An aspartate in a loop between two strands, followed directly by a glutamate, marks this site on a cupin domain-containing protein from a Spirochaetaceae bacterium. The binder was an antibody Fv, numbered here sequentially along each chain. All structures and outcomes came from a prediction model and may differ from real binding.

Target: MKSNEIPSFFTVHDLHSETLENGVQRGIFNAPGFQFLEYRFAPGAIFPVHSHEANEQMGLVLEGSIEMTIGDESRELSPGDYYYIPRGVPHGVKTLDKPVRVLDLFSPPREDLKR

Starting Fv: VH: QVQLQQPGAELVKPGASVKLSCKASGYNVAYYNMNWVKQRPGQGLEWIGNVFPALGRINYNEKFKNKATLTVDTSSSTAYMQLSSLTSDDSAFYYCVRAGFTDSAYWGQGTLVTVSA VL: EIVMTQAAPSVPVTPGESVSISCRSSKSLVTPHGTIYLNWFLQRPGQSPQLLIYRVSDRASGVPDRFSGSGSETAFTLRTSRVEAEDVGVYYCMQDYEIPRTFGSGTKLELK

Folding the sequences together gives this model.
Amino acid sequence: MKSNEIPSFFTVHDLHSETLENGVQRGIFNAPGFQFLEYRFAPGAIFPVHSHEANEQMGLVLEGSIEMTIGDESRELSPGDYYYIPRGVPHGVKTLDKPVRVLDLFSPPREDLKR
Amino acid sequence: QVQLQQPGAELVKPGASVKLSCKASGYNVAYYNMNWVKQRPGQGLEWIGNVFPALGRINYNEKFKNKATLTVDTSSSTAYMQLSSLTSDDSAFYYCVRAGFTDSAYWGQGTLVTVSA
Amino acid sequence: EIVMTQAAPSVPVTPGESVSISCRSSKSLVTPHGTIYLNWFLQRPGQSPQLLIYRVSDRASGVPDRFSGSGSETAFTLRTSRVEAEDVGVYYCMQDYEIPRTFGSGTKLELK
Repeated sequence: MKSNEIPSFFTVHDLHSETLENGVQRGIFNAPGFQFLEYRFAPGAIFPVHSHEANEQMGLVLEGSIEMTIGDESRELSPGDYYYIPRGVPHGVKTLDKPVRVLDLFSPPREDLKR
Repeated sequence: QVQLQQPGAELVKPGASVKLSCKASGYNVAYYNMNWVKQRPGQGLEWIGNVFPALGRINYNEKFKNKATLTVDTSSSTAYMQLSSLTSDDSAFYYCVRAGFTDSAYWGQGTLVTVSA
Repeated sequence: EIVMTQAAPSVPVTPGESVSISCRSSKSLVTPHGTIYLNWFLQRPGQSPQLLIYRVSDRASGVPDRFSGSGSETAFTLRTSRVEAEDVGVYYCMQDYEIPRTFGSGTKLELK
């Protein structure tokens, strides 16, 4: 296993896939300057409010729908919709009535997810 | 605890400008919208606009875009609204408001602006 | 912009009565995913407005369960099931669907 070797072509969950304690699946891709996470959620999941002081984040809804809250703003997002979260800004997510797949991008990479 | 502190009153002359302040405490002012709302005595509420400092974003109600200028000084945790070219129609309470993330909203006590010759 | 209409400027009540306050929007407030961005505020005499209900029916923190909200699309109702003296004030609906945010004209709840 070569941790310094970055493939040109890949499926994120083939590189790294883990199941979180709430049943959420997370795929992880690390590059020197940015990090992708691909999440798979059950319907009705809640990610509590949290923030990332060191990282800015954007994401894209790939499947299903979510209610994203950033600071005090809430919006429903559908496939093809993006979101952007500046460093430090509190945010939380609720999935709605269908399974959800989202792609999150972090820059710089989150240190706790370098694996 | 989130608090928004506003001066109680401002007396100003027609044609002048006034800069209203809203001192925020208990949270980081950069991470939430600060909204401004007008209420003429005995009348309803009008949304003036907001600022989301971390996004560099300012929105104005079109009715107020030539009347109000909204800023936030994150280093002093203070939001400002400047009202220009004051007339008697501008005599009102002006509130700063931070909406809560889920189930709350935080309102200042309001500043009563009185425009009097 | 979305016009919010509260047809009743005041509603006289006796303590212990149930009362309903209506609000209409000039445009549907329903998102494509079914969320409805309609809020209710209470302004008691001499006070700043206070959030009571958000997203049509969710009670804000610390709001008694005698307050409830309902509605869909363009027609919304705030209900309180046993009016108390502290419920006196002006009730405003507000849409948070689009900019500019707009309020209804207010409905004053008065004790008889």

The aspartate, target D72, and its neighbor E73 faced the heavy chain, while the light chain lay over target E67 and E76.

## Step 1: Three aromatic residues

Heavy-chain Y31D/Y32I/F101I replaced rings that lay against target G88, V89 and P90 (Y31), G71, D72 and P90 (Y32), and V49, T69, G71 and H91 (F101). The result was a large predicted loss, and the complex could not be modelled reliably. Smaller side chains may have covered these loops poorly, but no single mutation could be blamed.

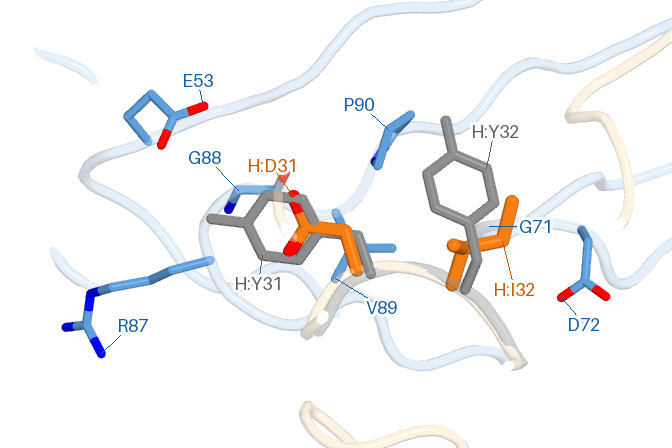
Heavy-chain Y31D/Y32I near target G71, D72 and G88 to P90, with old side chains gray, new ones orange and target residues blue. The close-ups each come from a single predicted structure, whose polar contacts are dashed; the text goes by what most predictions agree on, which may be fewer bonds.

## Step 2: Heavy-chain 55

Heavy-chain L55F changed a CDR-H2 leucine resting on target Y84 and P86. The variant ranked higher and became the parent sequence. Phenylalanine kept those contacts and also reached target I70, so its broad ring probably filled this hydrophobic patch more fully.

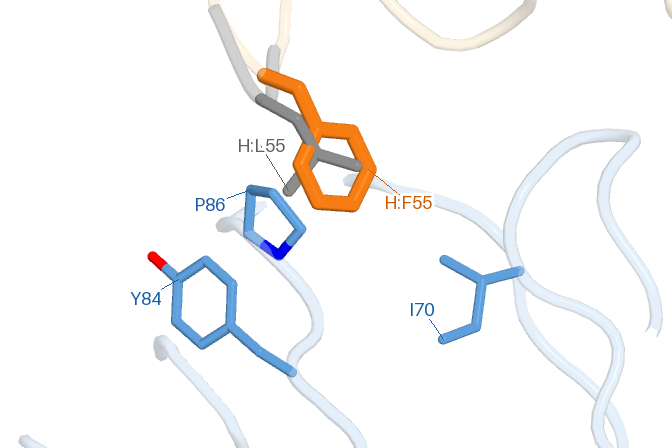
Heavy-chain L55F with target I70, Y84 and P86.

## Step 3: CDR-H1 and CDR-L1

Heavy-chain Y32W, at the tyrosine covering target G71, D72 and P90, accompanied light-chain G34V/Y37F. Light-chain G34 had only grazed target E76, and Y37 the stretch from S74 to E76. The calculation strongly disfavored the set. Without a dependable structure, the cause remained open.

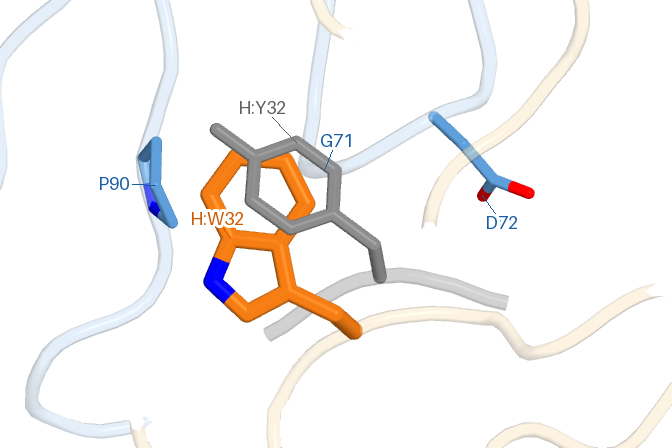
Heavy-chain Y32W with target G71, D72 and P90.

## Step 4: Heavy-chain 33

Heavy-chain N33R replaced the CDR-H1 asparagine that hydrogen-bonded to target D72 and E73. It ranked far lower, and no trustworthy binding arrangement emerged. Although arginine complements acids in charge, it was probably too long for a place where a short amide fitted.

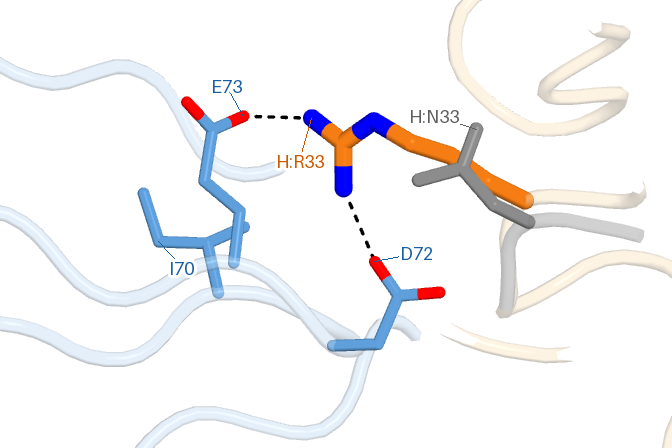
Heavy-chain N33R with target I70, D72 and E73.

## Step 5: CDR-H1 and CDR-H3

Heavy-chain Y31H/F101N/T102M altered the tyrosine on target G88, V89 and P90, plus two CDR-H3 residues with no stable contact in the current parent sequence. A large predicted gain followed, and all three mutations were carried forward.

H31 retained the packing and hydrogen-bonded to the backbone of target G88. N101 formed a backbone-to-backbone hydrogen bond with target D72 and also bonded to the S74 backbone, while M102 settled against T69, D72 and S74. Engaging the target's main chain plausibly outweighed some packing lost elsewhere, though the credit could not be divided.

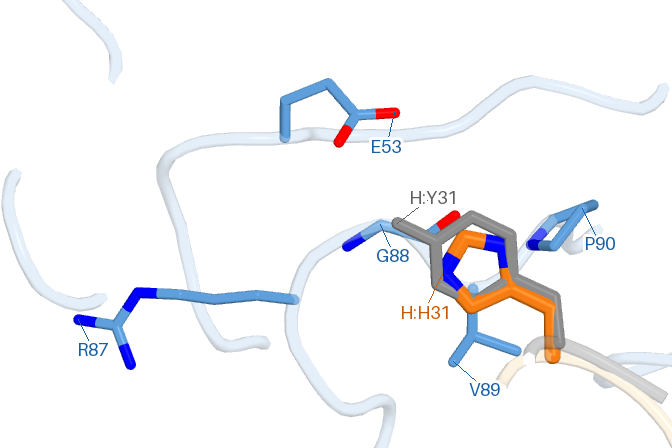
Heavy-chain Y31H with target E53 and R87 to P90.

## Step 6: Heavy-chain 104

Heavy-chain S104K changed a CDR-H3 serine that made no lasting contact. The ranking was essentially unchanged, and the parent sequence stayed. Lysine also failed to engage the target, which likely explains the indifference.

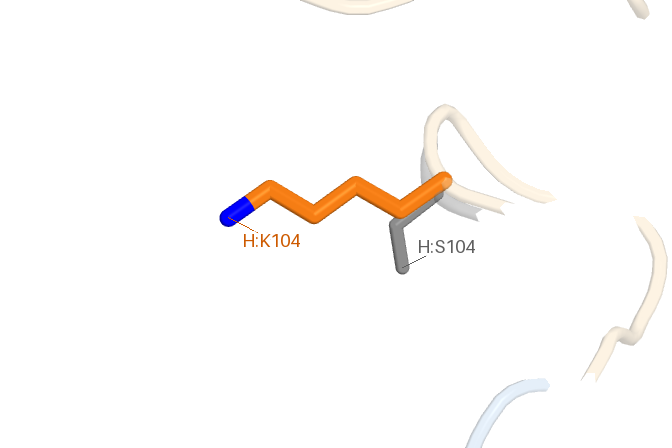
Heavy-chain S104K, with no target residue near enough to draw.

## Step 7: Three hydrogen-bonding residues

Heavy-chain H31T/N33H and light-chain Y37E replaced residues bonded, respectively, to the target's G88 backbone, its D72 and E73, and its S74 backbone. The variant was far inferior by the score. T31 touched only V89 and P90, H33 bonded to D72 but no longer to E73, and E37 lost contact. Heavy-chain G100 and N101 also lost their backbone bonds to D72, suggesting that the wider network had loosened.

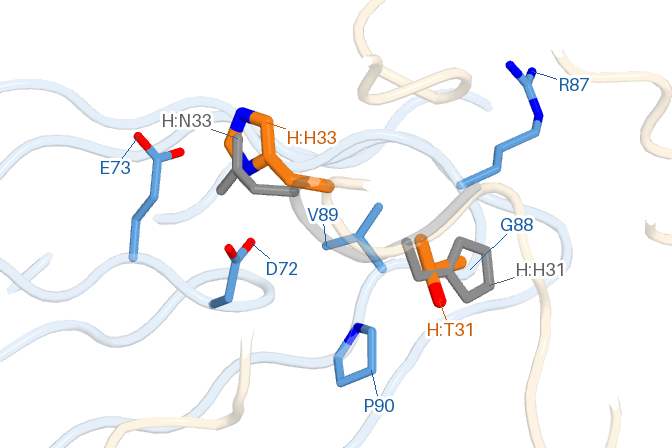
Heavy-chain H31T/N33H with target D72, E73 and R87 to P90.

## Step 8: Heavy-chain 52

Heavy-chain F52W enlarged the CDR-H2 ring lying against target E73. This ranked lower. Tryptophan additionally reached target I70 and G71, and heavy-chain R98 gained a salt bridge to D72, but heavy-chain N33 and G100 lost their hydrogen bonds to that aspartate. The bulkier ring may have displaced the loop from its partners.

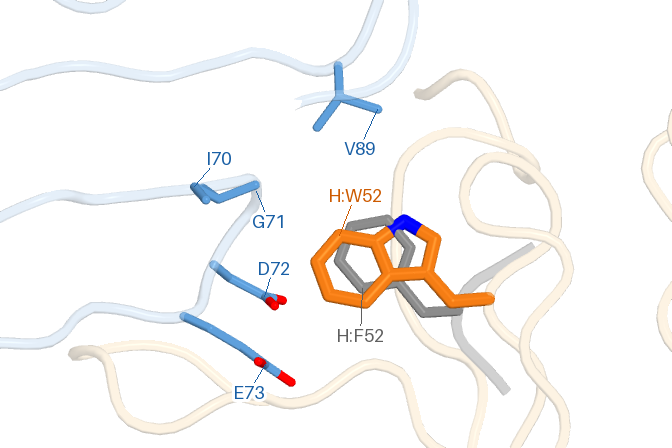
Heavy-chain F52W with target I70 to E73 and V89.

## Step 9: An arginine and a tyrosine

Heavy-chain R57P and light-chain Y37G removed side chains that made, respectively, a salt bridge to target E73 and a hydrogen bond to the S74 backbone. The predicted loss was large, and the model could not place the Fv with confidence. Neither replacement can supply those side-chain interactions, and both may have disturbed the local backbone.

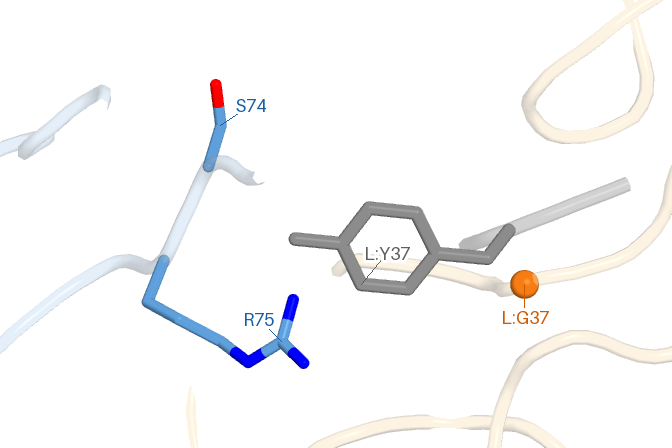
Light-chain Y37G with target S74 and R75.

## Step 10: Heavy-chain 33 in a new setting

Heavy-chain N33R was tried in the updated parent sequence, where the asparagine still bonded to target D72 and E73. Again the calculation strongly disfavored it. R33 formed a salt bridge with E73, but the bonds to D72 vanished, and heavy-chain F52 and R57 both lost hold of E73. The arginine apparently displaced existing partners.

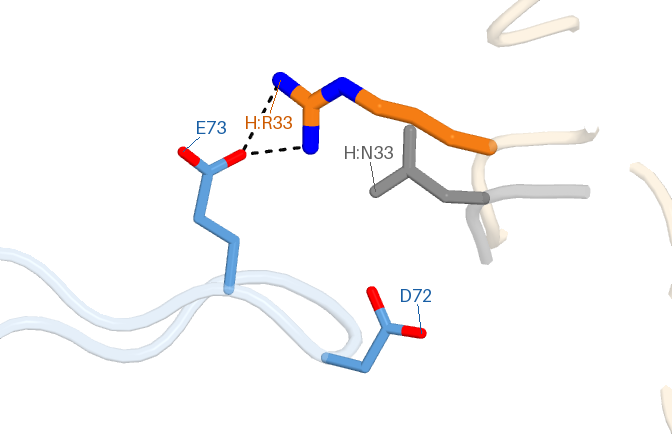
Heavy-chain N33R with target D72 and E73.

## Step 11: CDR-H2 and CDR-H3

Heavy-chain P53K/N101Y/M102T changed a proline without stable contact, the asparagine bonded to target D72 and S74, and the methionine against T69, D72 and S74. By the score, it was inferior. K53 and T102 held no steady contact, Y101 merely leaned on S74, and heavy-chain G100 lost its bond to D72. A weaker CDR-H3 grip was the likely cause.

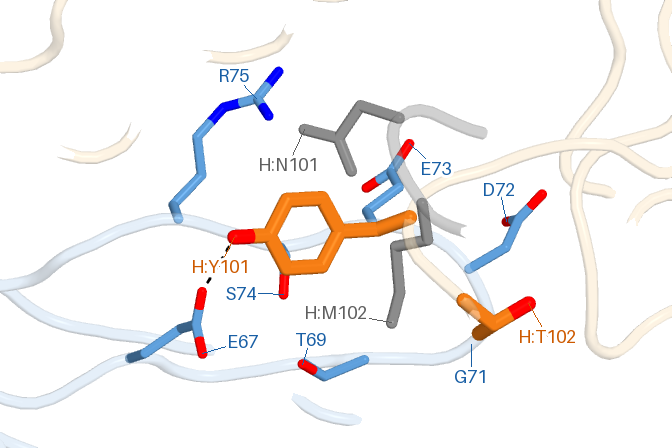
Heavy-chain N101Y/M102T with target E67, T69 and G71 to R75.

## Step 12: Two neighbors of target E73

Heavy-chain F52M/R57H replaced the ring against target E73 and the arginine paired with it. The variant ranked far lower. Neither new residue engaged the target, and heavy-chain N33 lost its bonds to D72. Histidine, shorter and mostly uncharged, was probably a poor substitute for arginine, although methionine may have shared the blame.

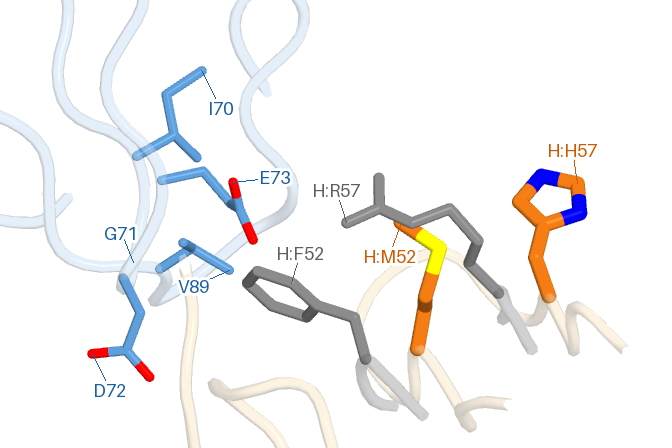
Heavy-chain F52M/R57H with target I70 to E73 and V89.

## Step 13: Two lysines

Heavy-chain S104K, at the noncontacting serine, was combined with light-chain H33K. That CDR-L1 histidine had lain along target E76, L77 and S78, bonding to the E76 backbone and to S78. The calculation favored the pair, which entered the parent sequence.

Light-chain K33 exchanged those contacts for a salt bridge with target D81, and light-chain T35 lost its bond to E76. Because heavy-chain K104 still made no stable contact and had been neutral alone, the new charge pair probably drove the gain.

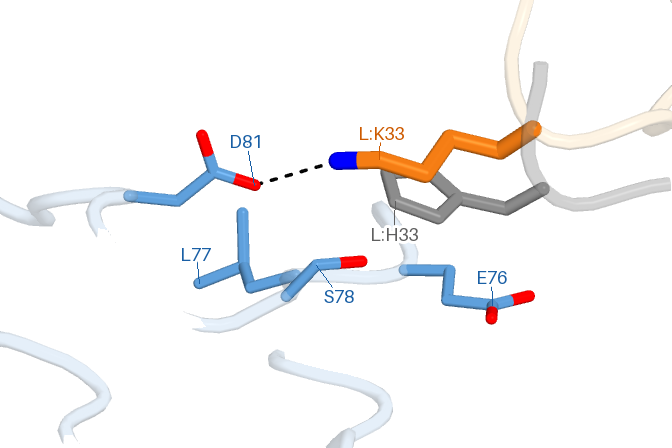
Light-chain H33K with target E76, L77, S78 and D81.

## Step 14: Around the acidic loop

Heavy-chain Y32V/R57H/N101R replaced the ring on target G71 and D72, the salt bridge partner of E73, and the asparagine bonded to D72 and S74. A large predicted loss resulted, with no reliable model of the complex. Disturbing several supports of one loop may have been too much, and the mutations were discarded.

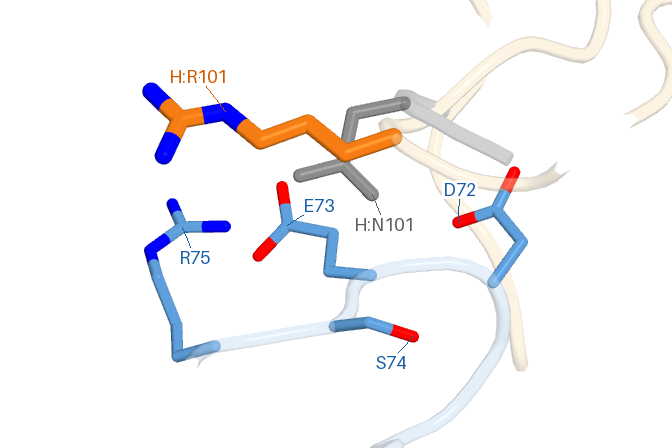
Heavy-chain N101R with target D72 to R75.

## What the target asks of a binder

The best design carried heavy-chain Y31H/L55F/F101N/T102M/S104K and light-chain H33K. It ranked far above the start and had a confidently predicted interface.

Final Fv: VH: QVQLQQPGAELVKPGASVKLSCKASGYNVAHYNMNWVKQRPGQGLEWIGNVFPAFGRINYNEKFKNKATLTVDTSSSTAYMQLSSLTSDDSAFYYCVRAGNMDKAYWGQGTLVTVSA VL: EIVMTQAAPSVPVTPGESVSISCRSSKSLVTPKGTIYLNWFLQRPGQSPQLLIYRVSDRASGVPDRFSGSGSETAFTLRTSRVEAEDVGVYYCMQDYEIPRTFGSGTKLELK

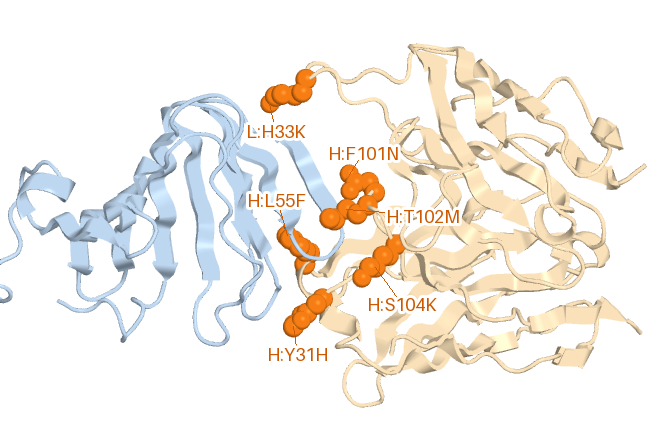
The final complex, with the target pale blue, the binder pale orange and side chains that differ from the start as orange spheres.

The predictions favor precise hydrogen bonding around target D72, E73 and S74, supplied by a short amide at heavy-chain 33 and by heavy-chain G100 and N101. Around this core, they favor heavy-chain phenylalanines at 52 against E73 and at 55 over I70, Y84 and P86. Heavy-chain H31, Y32 and M102 cover the adjoining surface, though their individual contributions were never isolated.

Long, positive side chains are favored where they reach an acid without displacing other partners: heavy-chain R57 with target E73, light-chain K33 with D81 and, untested by mutation, light-chain R55 with E67. The predictions argue against arginine at heavy-chain 33, tryptophan at heavy-chain 52, and combinations that strip heavy-chain Y32, heavy-chain R57 or light-chain Y37. New contacts did not make up for disrupting the hydrogen bonds to target D72.